Substitutions in a nanobody against RelE

The target is the addiction module toxin RelE from Nitrospirota.

Target sequence: MPSSKYRVRLLSIAEQDLEDLLSYVAAENPRAATELLDQIEARLEALQSHPFAGRVPHNPKLTALGYRVLVIDNYLIFYKVKSTVVLIYRILHGARDILHLLSE

Starting nanobody, numbered sequentially along the chain: QWQLVESGGGLVQAGGSLRLSCTASGFTSRILIIGWYRQTAGNEREWVAFITGSGRTRYADSVKGRFTISRDNAKNTVYLQMNSLKPEDTAVYYCAALPPFPRRDRLYWGQGTPVTVSS

Computed backbone of the complex, before any changes:
Amino acid sequence: MPSSKYRVRLLSIAEQDLEDLLSYVAAENPRAATELLDQIEARLEALQSHPFAGRVPHNPKLTALGYRVLVIDNYLIFYKVKSTVVLIYRILHGARDILHLLSE
Amino acid sequence: QWQLVESGGGLVQAGGSLRLSCTASGFTSRILIIGWYRQTAGNEREWVAFITGSGRTRYADSVKGRFTISRDNAKNTVYLQMNSLKPEDTAVYYCAALPPFPRRDRLYWGQGTPVTVSS
Repeated sequence: MPSSKYRVRLLSIAEQDLEDLLSYVAAENPRAATELLDQIEARLEALQSHPFAGRVPHNPKLTALGYRVLVIDNYLIFYKVKSTVVLIYRILHGARDILHLLSE
Repeated sequence: QWQLVESGGGLVQAGGSLRLSCTASGFTSRILIIGWYRQTAGNEREWVAFITGSGRTRYADSVKGRFTISRDNAKNTVYLQMNSLKPEDTAVYYCAALPPFPRRDRLYWGQGTPVTVSS
């Protein structure tokens, strides 16, 4: 148990989400962007040892698809645990129409 | 050692054009965002433009339609093409980059390249 680690990987769309949100925040405040990145990276790193630390989504369709969510300020990180891999699907600002974005 | 080096600044008449370059060296992984800020005397740095690792671009309203950010991945270089320059564009232009995990300590800055637009 203590020696098991999951690999955390971002889908390419989640990498784009991260880049887009950081570019938005950095345009307003470069320090805030570095702080947000630090928080996101720390939470993703923690999933290596605690893959189920994220909450179960309120929407039952997302739960049925296997999603979990980490909340960081106004941002939501949607992920699934598949075998020994934590796969990051999206990183979204306070969601509208999340089911549409995550219908895969 | 990660380093950003700007070039291309100078003196130009209003209505003219300049192309700034920022060459990144020592980066071992993809940079999440890279772009430009500018600073006039007595003011804080103002954001100008970003290009993301995936190539998506964003511009400040004051430069939209006049400035174009682009990159050449083979040369690890980002360009800012500045057209229709105005005296208000006079500033020191700084390249800035945000590298990915594990290089998350801070935003990296170049030393700046001065641009003067004369009326």

All structures, and every verdict on whether a substitution helps, harms or preserves binding, come from computation rather than measurement.

1. Problem: What does I33M do in the binder's CDR1? Solution: By the model, this mutant is less likely to bind than the start. Ile33 rests against target Ser23, and the longer methionine also reaches Leu22 and Ala26. However, binder Phe101 loses its backbone hydrogen bond to target Glu41, which may outweigh the extra packing.

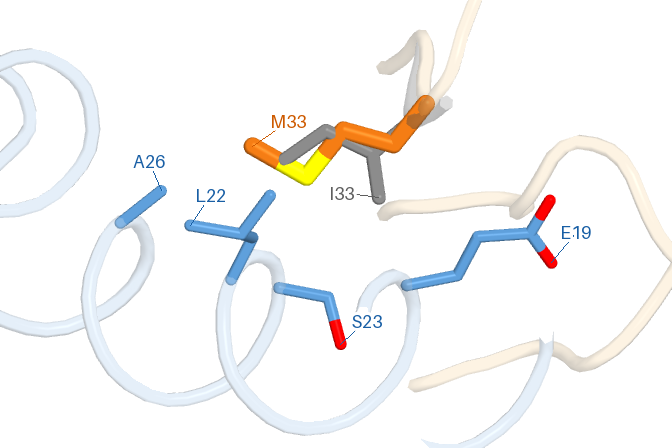
I33M, with the old side chain gray, the new one orange, and target Glu19, Leu22, Ser23 and Ala26 blue. Only one of the repeated predictions is pictured each time, with dashes for its possible hydrogen bonds; the text follows the consensus of the predictions, so the two can differ.

2. Problem: How does R58G in CDR2 fare? Solution: Predicted binding becomes far less likely. Arg58 lies against target Ser23 and Tyr24, whereas the glycine mutant cannot be placed reliably on the target. The long side chain probably provides important support.

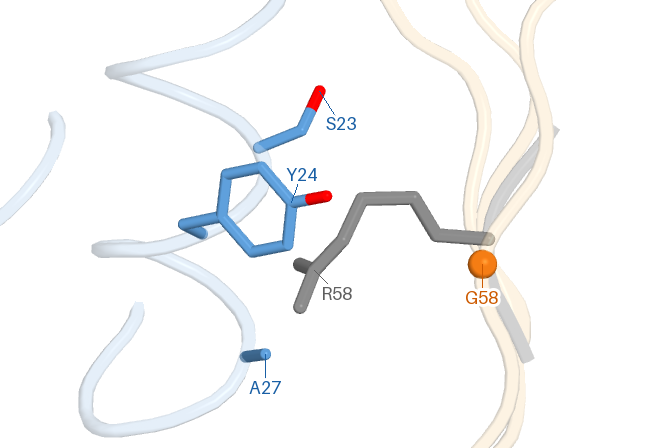
R58G beside target Ser23, Tyr24 and Ala27.

3. Problem: What follows from R104N in CDR3? Solution: The modelled likelihood of binding hardly moves, so the start remains the running best. Arg104 touches target Asp38, while asparagine makes no lasting contact, suggesting that this interaction is dispensable.

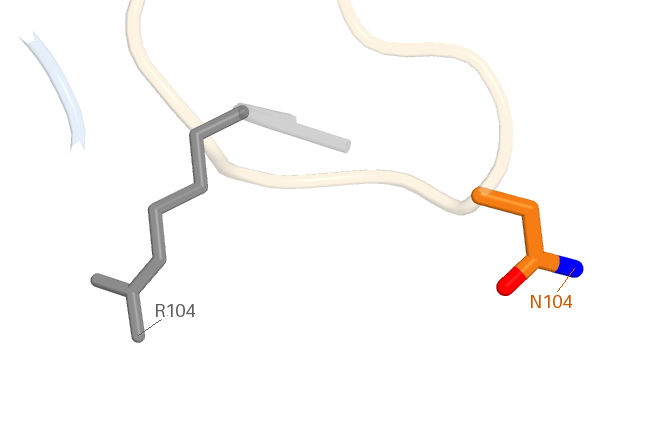
R104N, with the old binder laid onto the new pose and no target residue near enough to draw.

4. Problem: What is the effect of F101G in CDR3? Solution: The mutant is more likely to bind, by the model, and becomes the running best. Glycine gives up phenylalanine's packing against target Glu41 but keeps the backbone hydrogen bond to it. Binder Arg106 gains packing with target Leu37 and a salt bridge to Glu41, while binder Arg58 trades packing for a hydrogen bond at target Ser23. Removing the bulky ring may let the loop settle better.

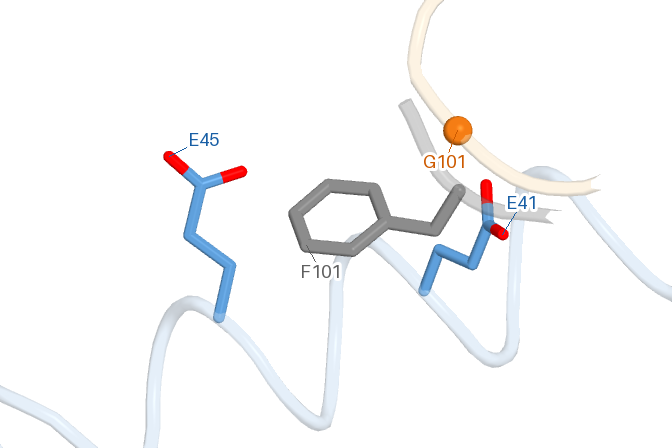
F101G near target Glu41 and Glu45.

5. Problem: With F101G carried forward, what does F50Y in CDR2 do? Solution: It makes binding less likely in the model. Phe50 covers target Ser23, Ala26 and Ala27, but tyrosine loses the Ala27 contact. Its added hydroxyl may fit poorly on this largely nonpolar patch.

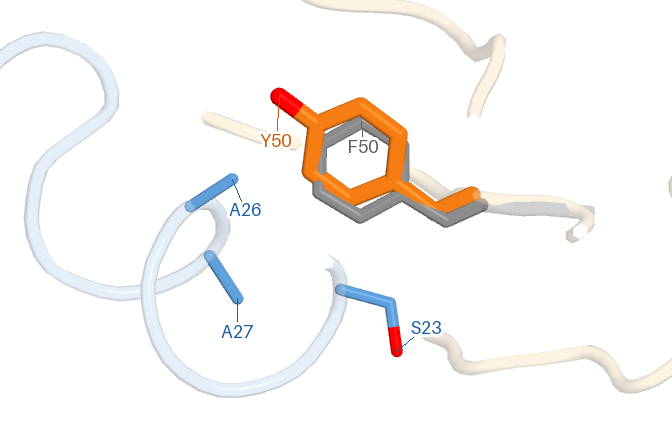
F50Y with target Ser23, Ala26 and Ala27.

6. Problem: How does T52N in CDR2 compare with the running best? Solution: The computed chance of binding falls. Asparagine keeps threonine's contact with target Glu19 and adds a hydrogen bond to Asp20, but binder Arg58 loses its bond to target Ser23. The new bond may not repay the disturbance nearby.

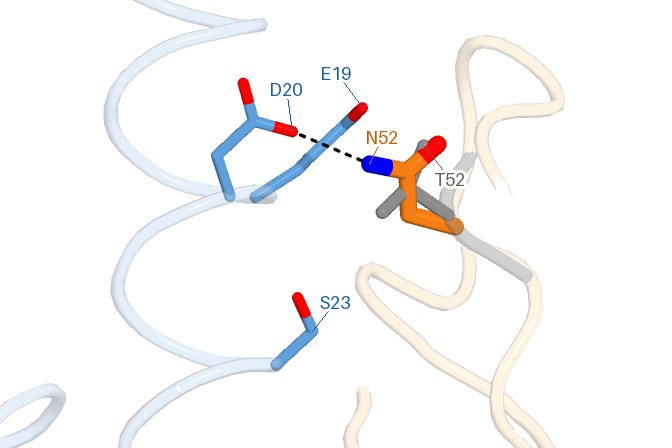
T52N alongside target Glu19, Asp20 and Ser23.

7. Problem: What happens with D105A in CDR3? Solution: The model finds binding more likely, and D105A joins F101G in the running best. Asp105 has no stable partner, whereas alanine nestles against target Thr34 and Leu37 and hydrogen-bonds through its backbone to Asp38. Binder Arg106 loses its contacts with those three residues, including a salt bridge to Asp38. A small, neutral residue plausibly approaches this partly nonpolar, partly acidic surface more easily than aspartate.

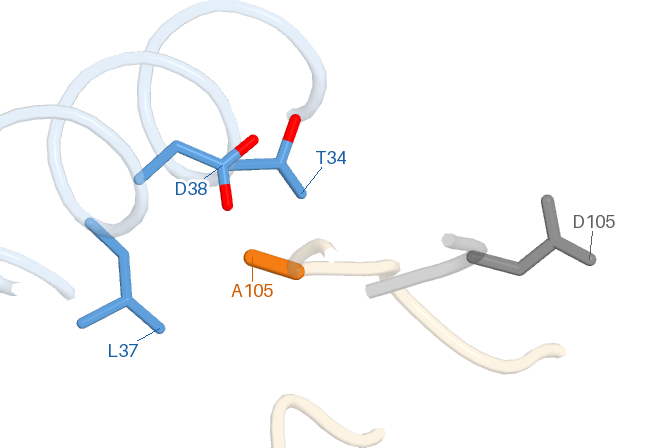
D105A near target Thr34, Leu37 and Asp38, with the old binder laid onto the new pose.

8. Problem: On that background, how does S54D in CDR2 fare? Solution: This mutant is predicted to be less likely to bind. Ser54 hydrogen-bonds to target Glu19 through both backbone and side chain. Aspartate loses both bonds and puts a larger, negative group beside that glutamate, probably an awkward fit. Binder Gly53 gains a bond to target Glu19, and binder Arg56 shifts its packing from target Asp20 to Gln16 and pairs with Glu19. Binder Arg30 loses its salt bridge to target Glu15.

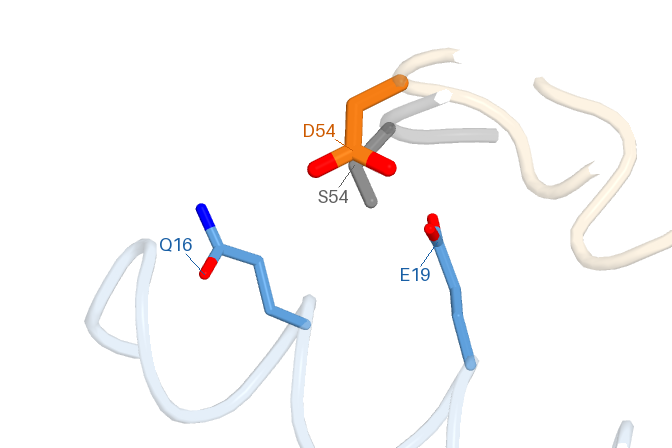
S54D beside target Gln16 and Glu19.

9. Problem: What does R104S do in CDR3? Solution: Binding is about as likely as before, by the model. Both arginine and serine only graze target Asp38 here, so there seems to be little to lose.

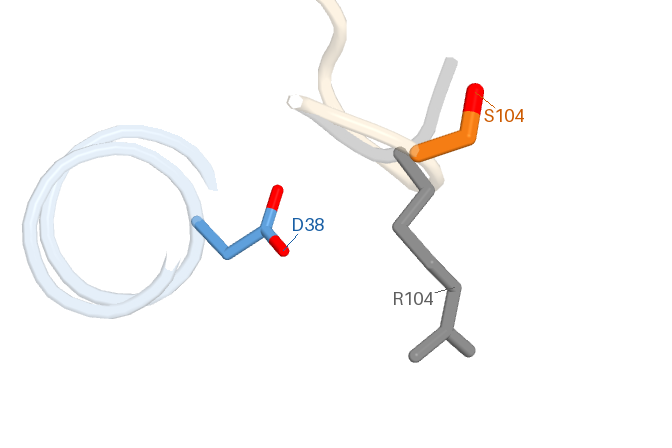
R104S near target Asp38.

10. Problem: What comes of S54G in CDR2? Solution: The prediction is essentially unchanged. Glycine loses serine's side-chain hydrogen bond to target Glu19 but retains the backbone one, so the hydroxyl appears optional.

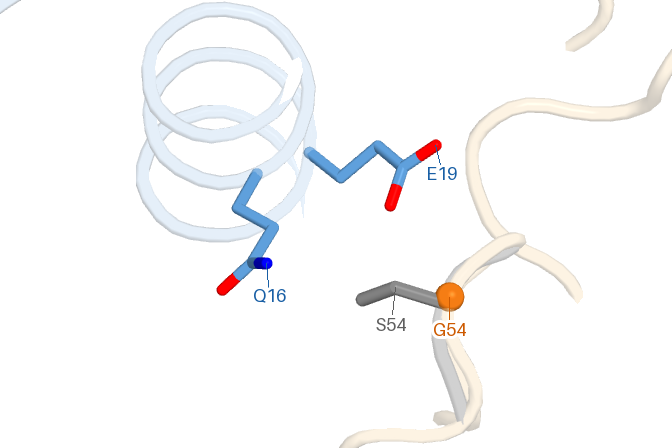
S54G with target Gln16 and Glu19.

11. Problem: How does R103N in CDR3 affect the design? Solution: The model rates it about level with the running best. Arginine and asparagine each scarcely reach target Asp38, suggesting that the positive charge contributes little.

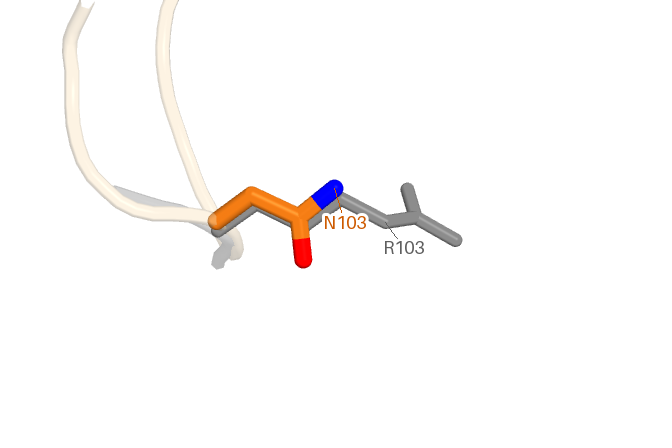
R103N, with no target residue close enough to draw.

12. Problem: What is the result of S54I in CDR2? Solution: By the model, binding becomes less likely. Isoleucine keeps the backbone bond to target Glu19 and touches Gln16, and binder Gly53 gains a backbone bond to that same glutamate. Serine's hydroxyl bond is gone, but glycine tolerates that loss, so branched, nonpolar bulk at a polar site is the likelier cause.

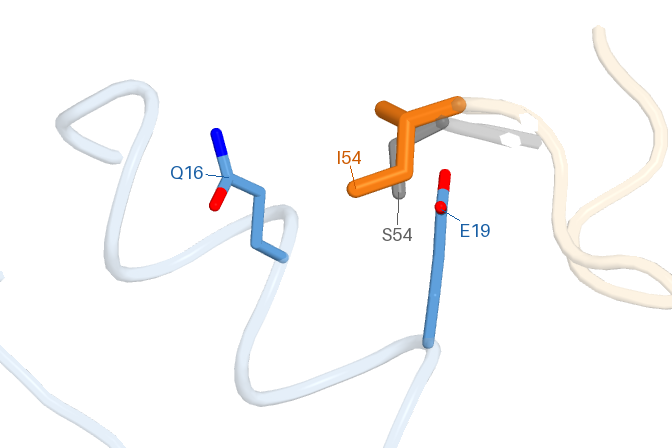
S54I next to target Gln16 and Glu19.

13. Problem: How does R103K in CDR3 fare? Solution: The computed likelihood of binding holds steady. Lysine preserves arginine's charge and its marginal contact with target Asp38, as might be expected at the edge of an interface.

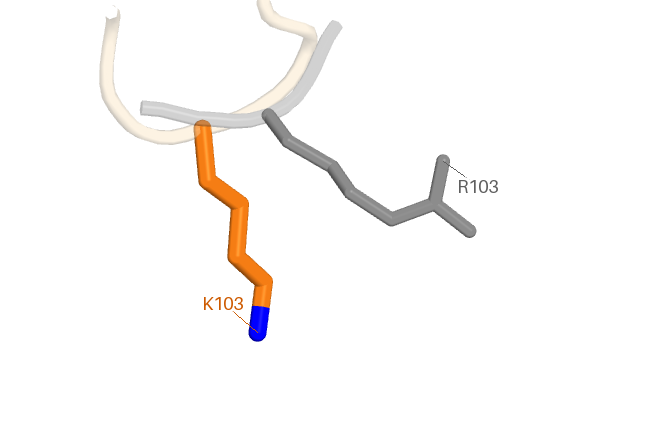
R103K, with no target residue within drawing range.

14. Problem: What does G101N do in CDR3? Solution: The mutant is about equally likely to bind in the model, and Gly101 stays. Both residues hydrogen-bond to target Glu41 through the backbone. The earlier gain here therefore probably reflects removal of the ring more than a need for glycine.

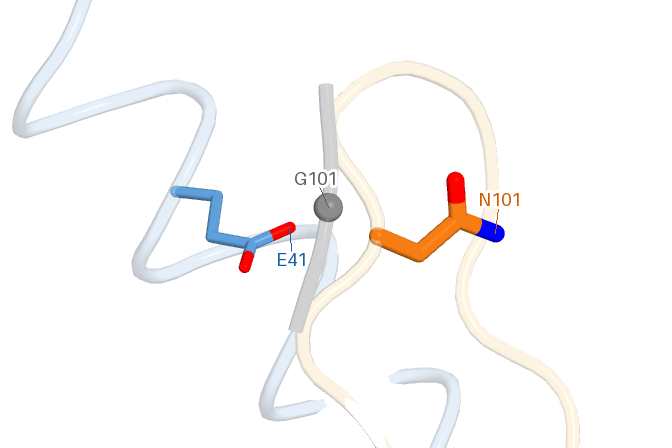
G101N beside target Glu41.

15. Problem: What follows from L32Y in CDR1? Solution: Predicted binding is much the same. Leu32 contacts target Glu19 and Leu37, and tyrosine adds Leu18, Leu22 and a hydrogen bond to Glu41. The contacts do not explain why these additions bring no benefit.

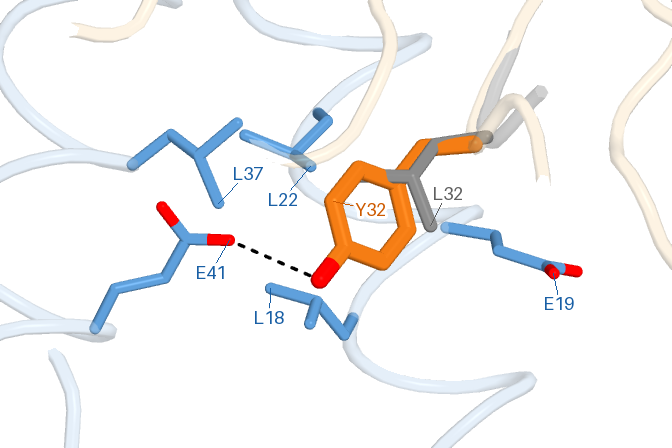
L32Y among target Leu18, Glu19, Leu22, Leu37 and Glu41.

16. Problem: What about L32I at the same position? Solution: The model sees no appreciable difference, and Leu32 is retained. Isoleucine keeps the contacts with target Glu19 and Leu37 and adds Leu22. This leucine-rich patch seems to accept several hydrophobic shapes.

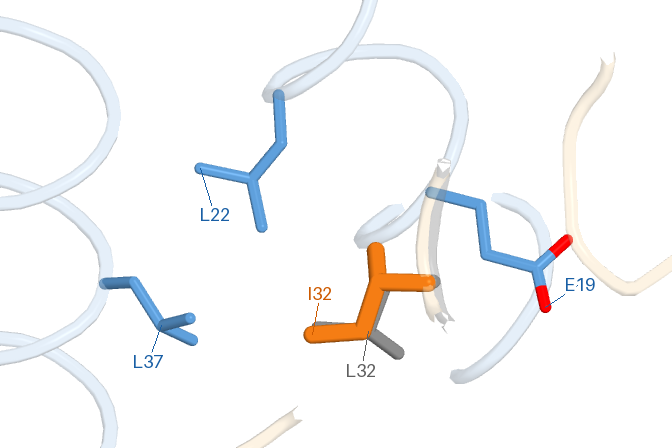
L32I with target Glu19, Leu22 and Leu37.

17. Problem: What is the effect of P100S in CDR3? Solution: This mutant is more likely to bind, by the model, and becomes the running best. Proline and serine both merely brush target Glu41, so local contacts do not explain the gain. Elsewhere, binder Gly53 gains a backbone hydrogen bond to target Glu19. Releasing proline's constraint on the loop may let the nanobody seat differently.

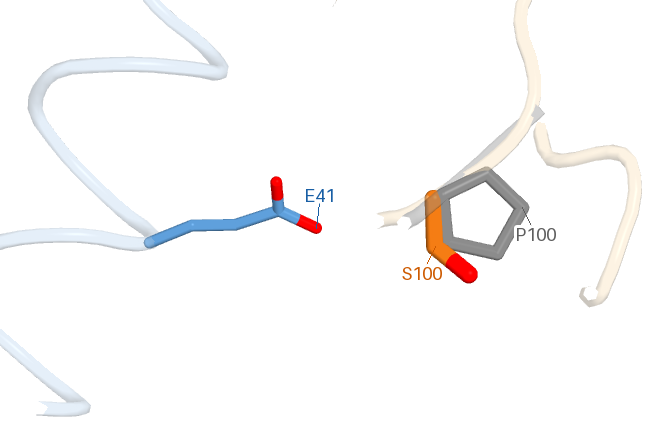
P100S near target Glu41.

The best design overall is F101G/D105A/P100S. By the model, it is far more likely to bind than the start, and its interface is predicted with confidence.

Final sequence: QWQLVESGGGLVQAGGSLRLSCTASGFTSRILIIGWYRQTAGNEREWVAFITGSGRTRYADSVKGRFTISRDNAKNTVYLQMNSLKPEDTAVYYCAALPSGPRRARLYWGQGTPVTVSS

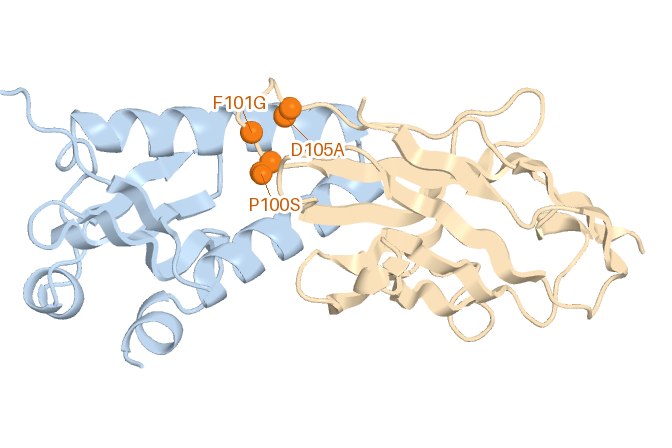
The final complex, with the target pale blue, the binder pale orange and the side chains changed by F101G/D105A/P100S as orange spheres.

The predictions favor a binder that covers the target's helical surface from Gln16 to Glu41, with hydrophobic groups in the middle and polar partners at the acidic ends. Binder Leu32, Ile33, Phe50 and Leu98 together cover target Leu22, Ser23, Ala26, Ala27 and Leu37, supported by binder Tyr37, Trp47 and Leu107. Position 32 also accepts isoleucine or tyrosine, but methionine at 33 and tyrosine at 50 are disfavored.

At one end, binder Arg30 and Arg56, neither of which is varied, form salt bridges with target Glu19 and Asp20 respectively. In CDR2, the model prefers threonine to asparagine at 52, and a small, neutral serine or glycine to aspartate or isoleucine at 54. Above all, it favors keeping binder Arg58 against target Ser23 and Tyr24 over cutting it back to glycine.

At the other end, the predictions favor a CDR3 with serine at 100, glycine or asparagine at 101 and alanine at 105, with backbone hydrogen bonds reaching target Asp38 and Glu41. Binder positions 103 and 104 tolerate every substitution tried. In this loop, the model suggests avoiding proline at 100, a bulky ring at 101 and an acidic side chain at 105.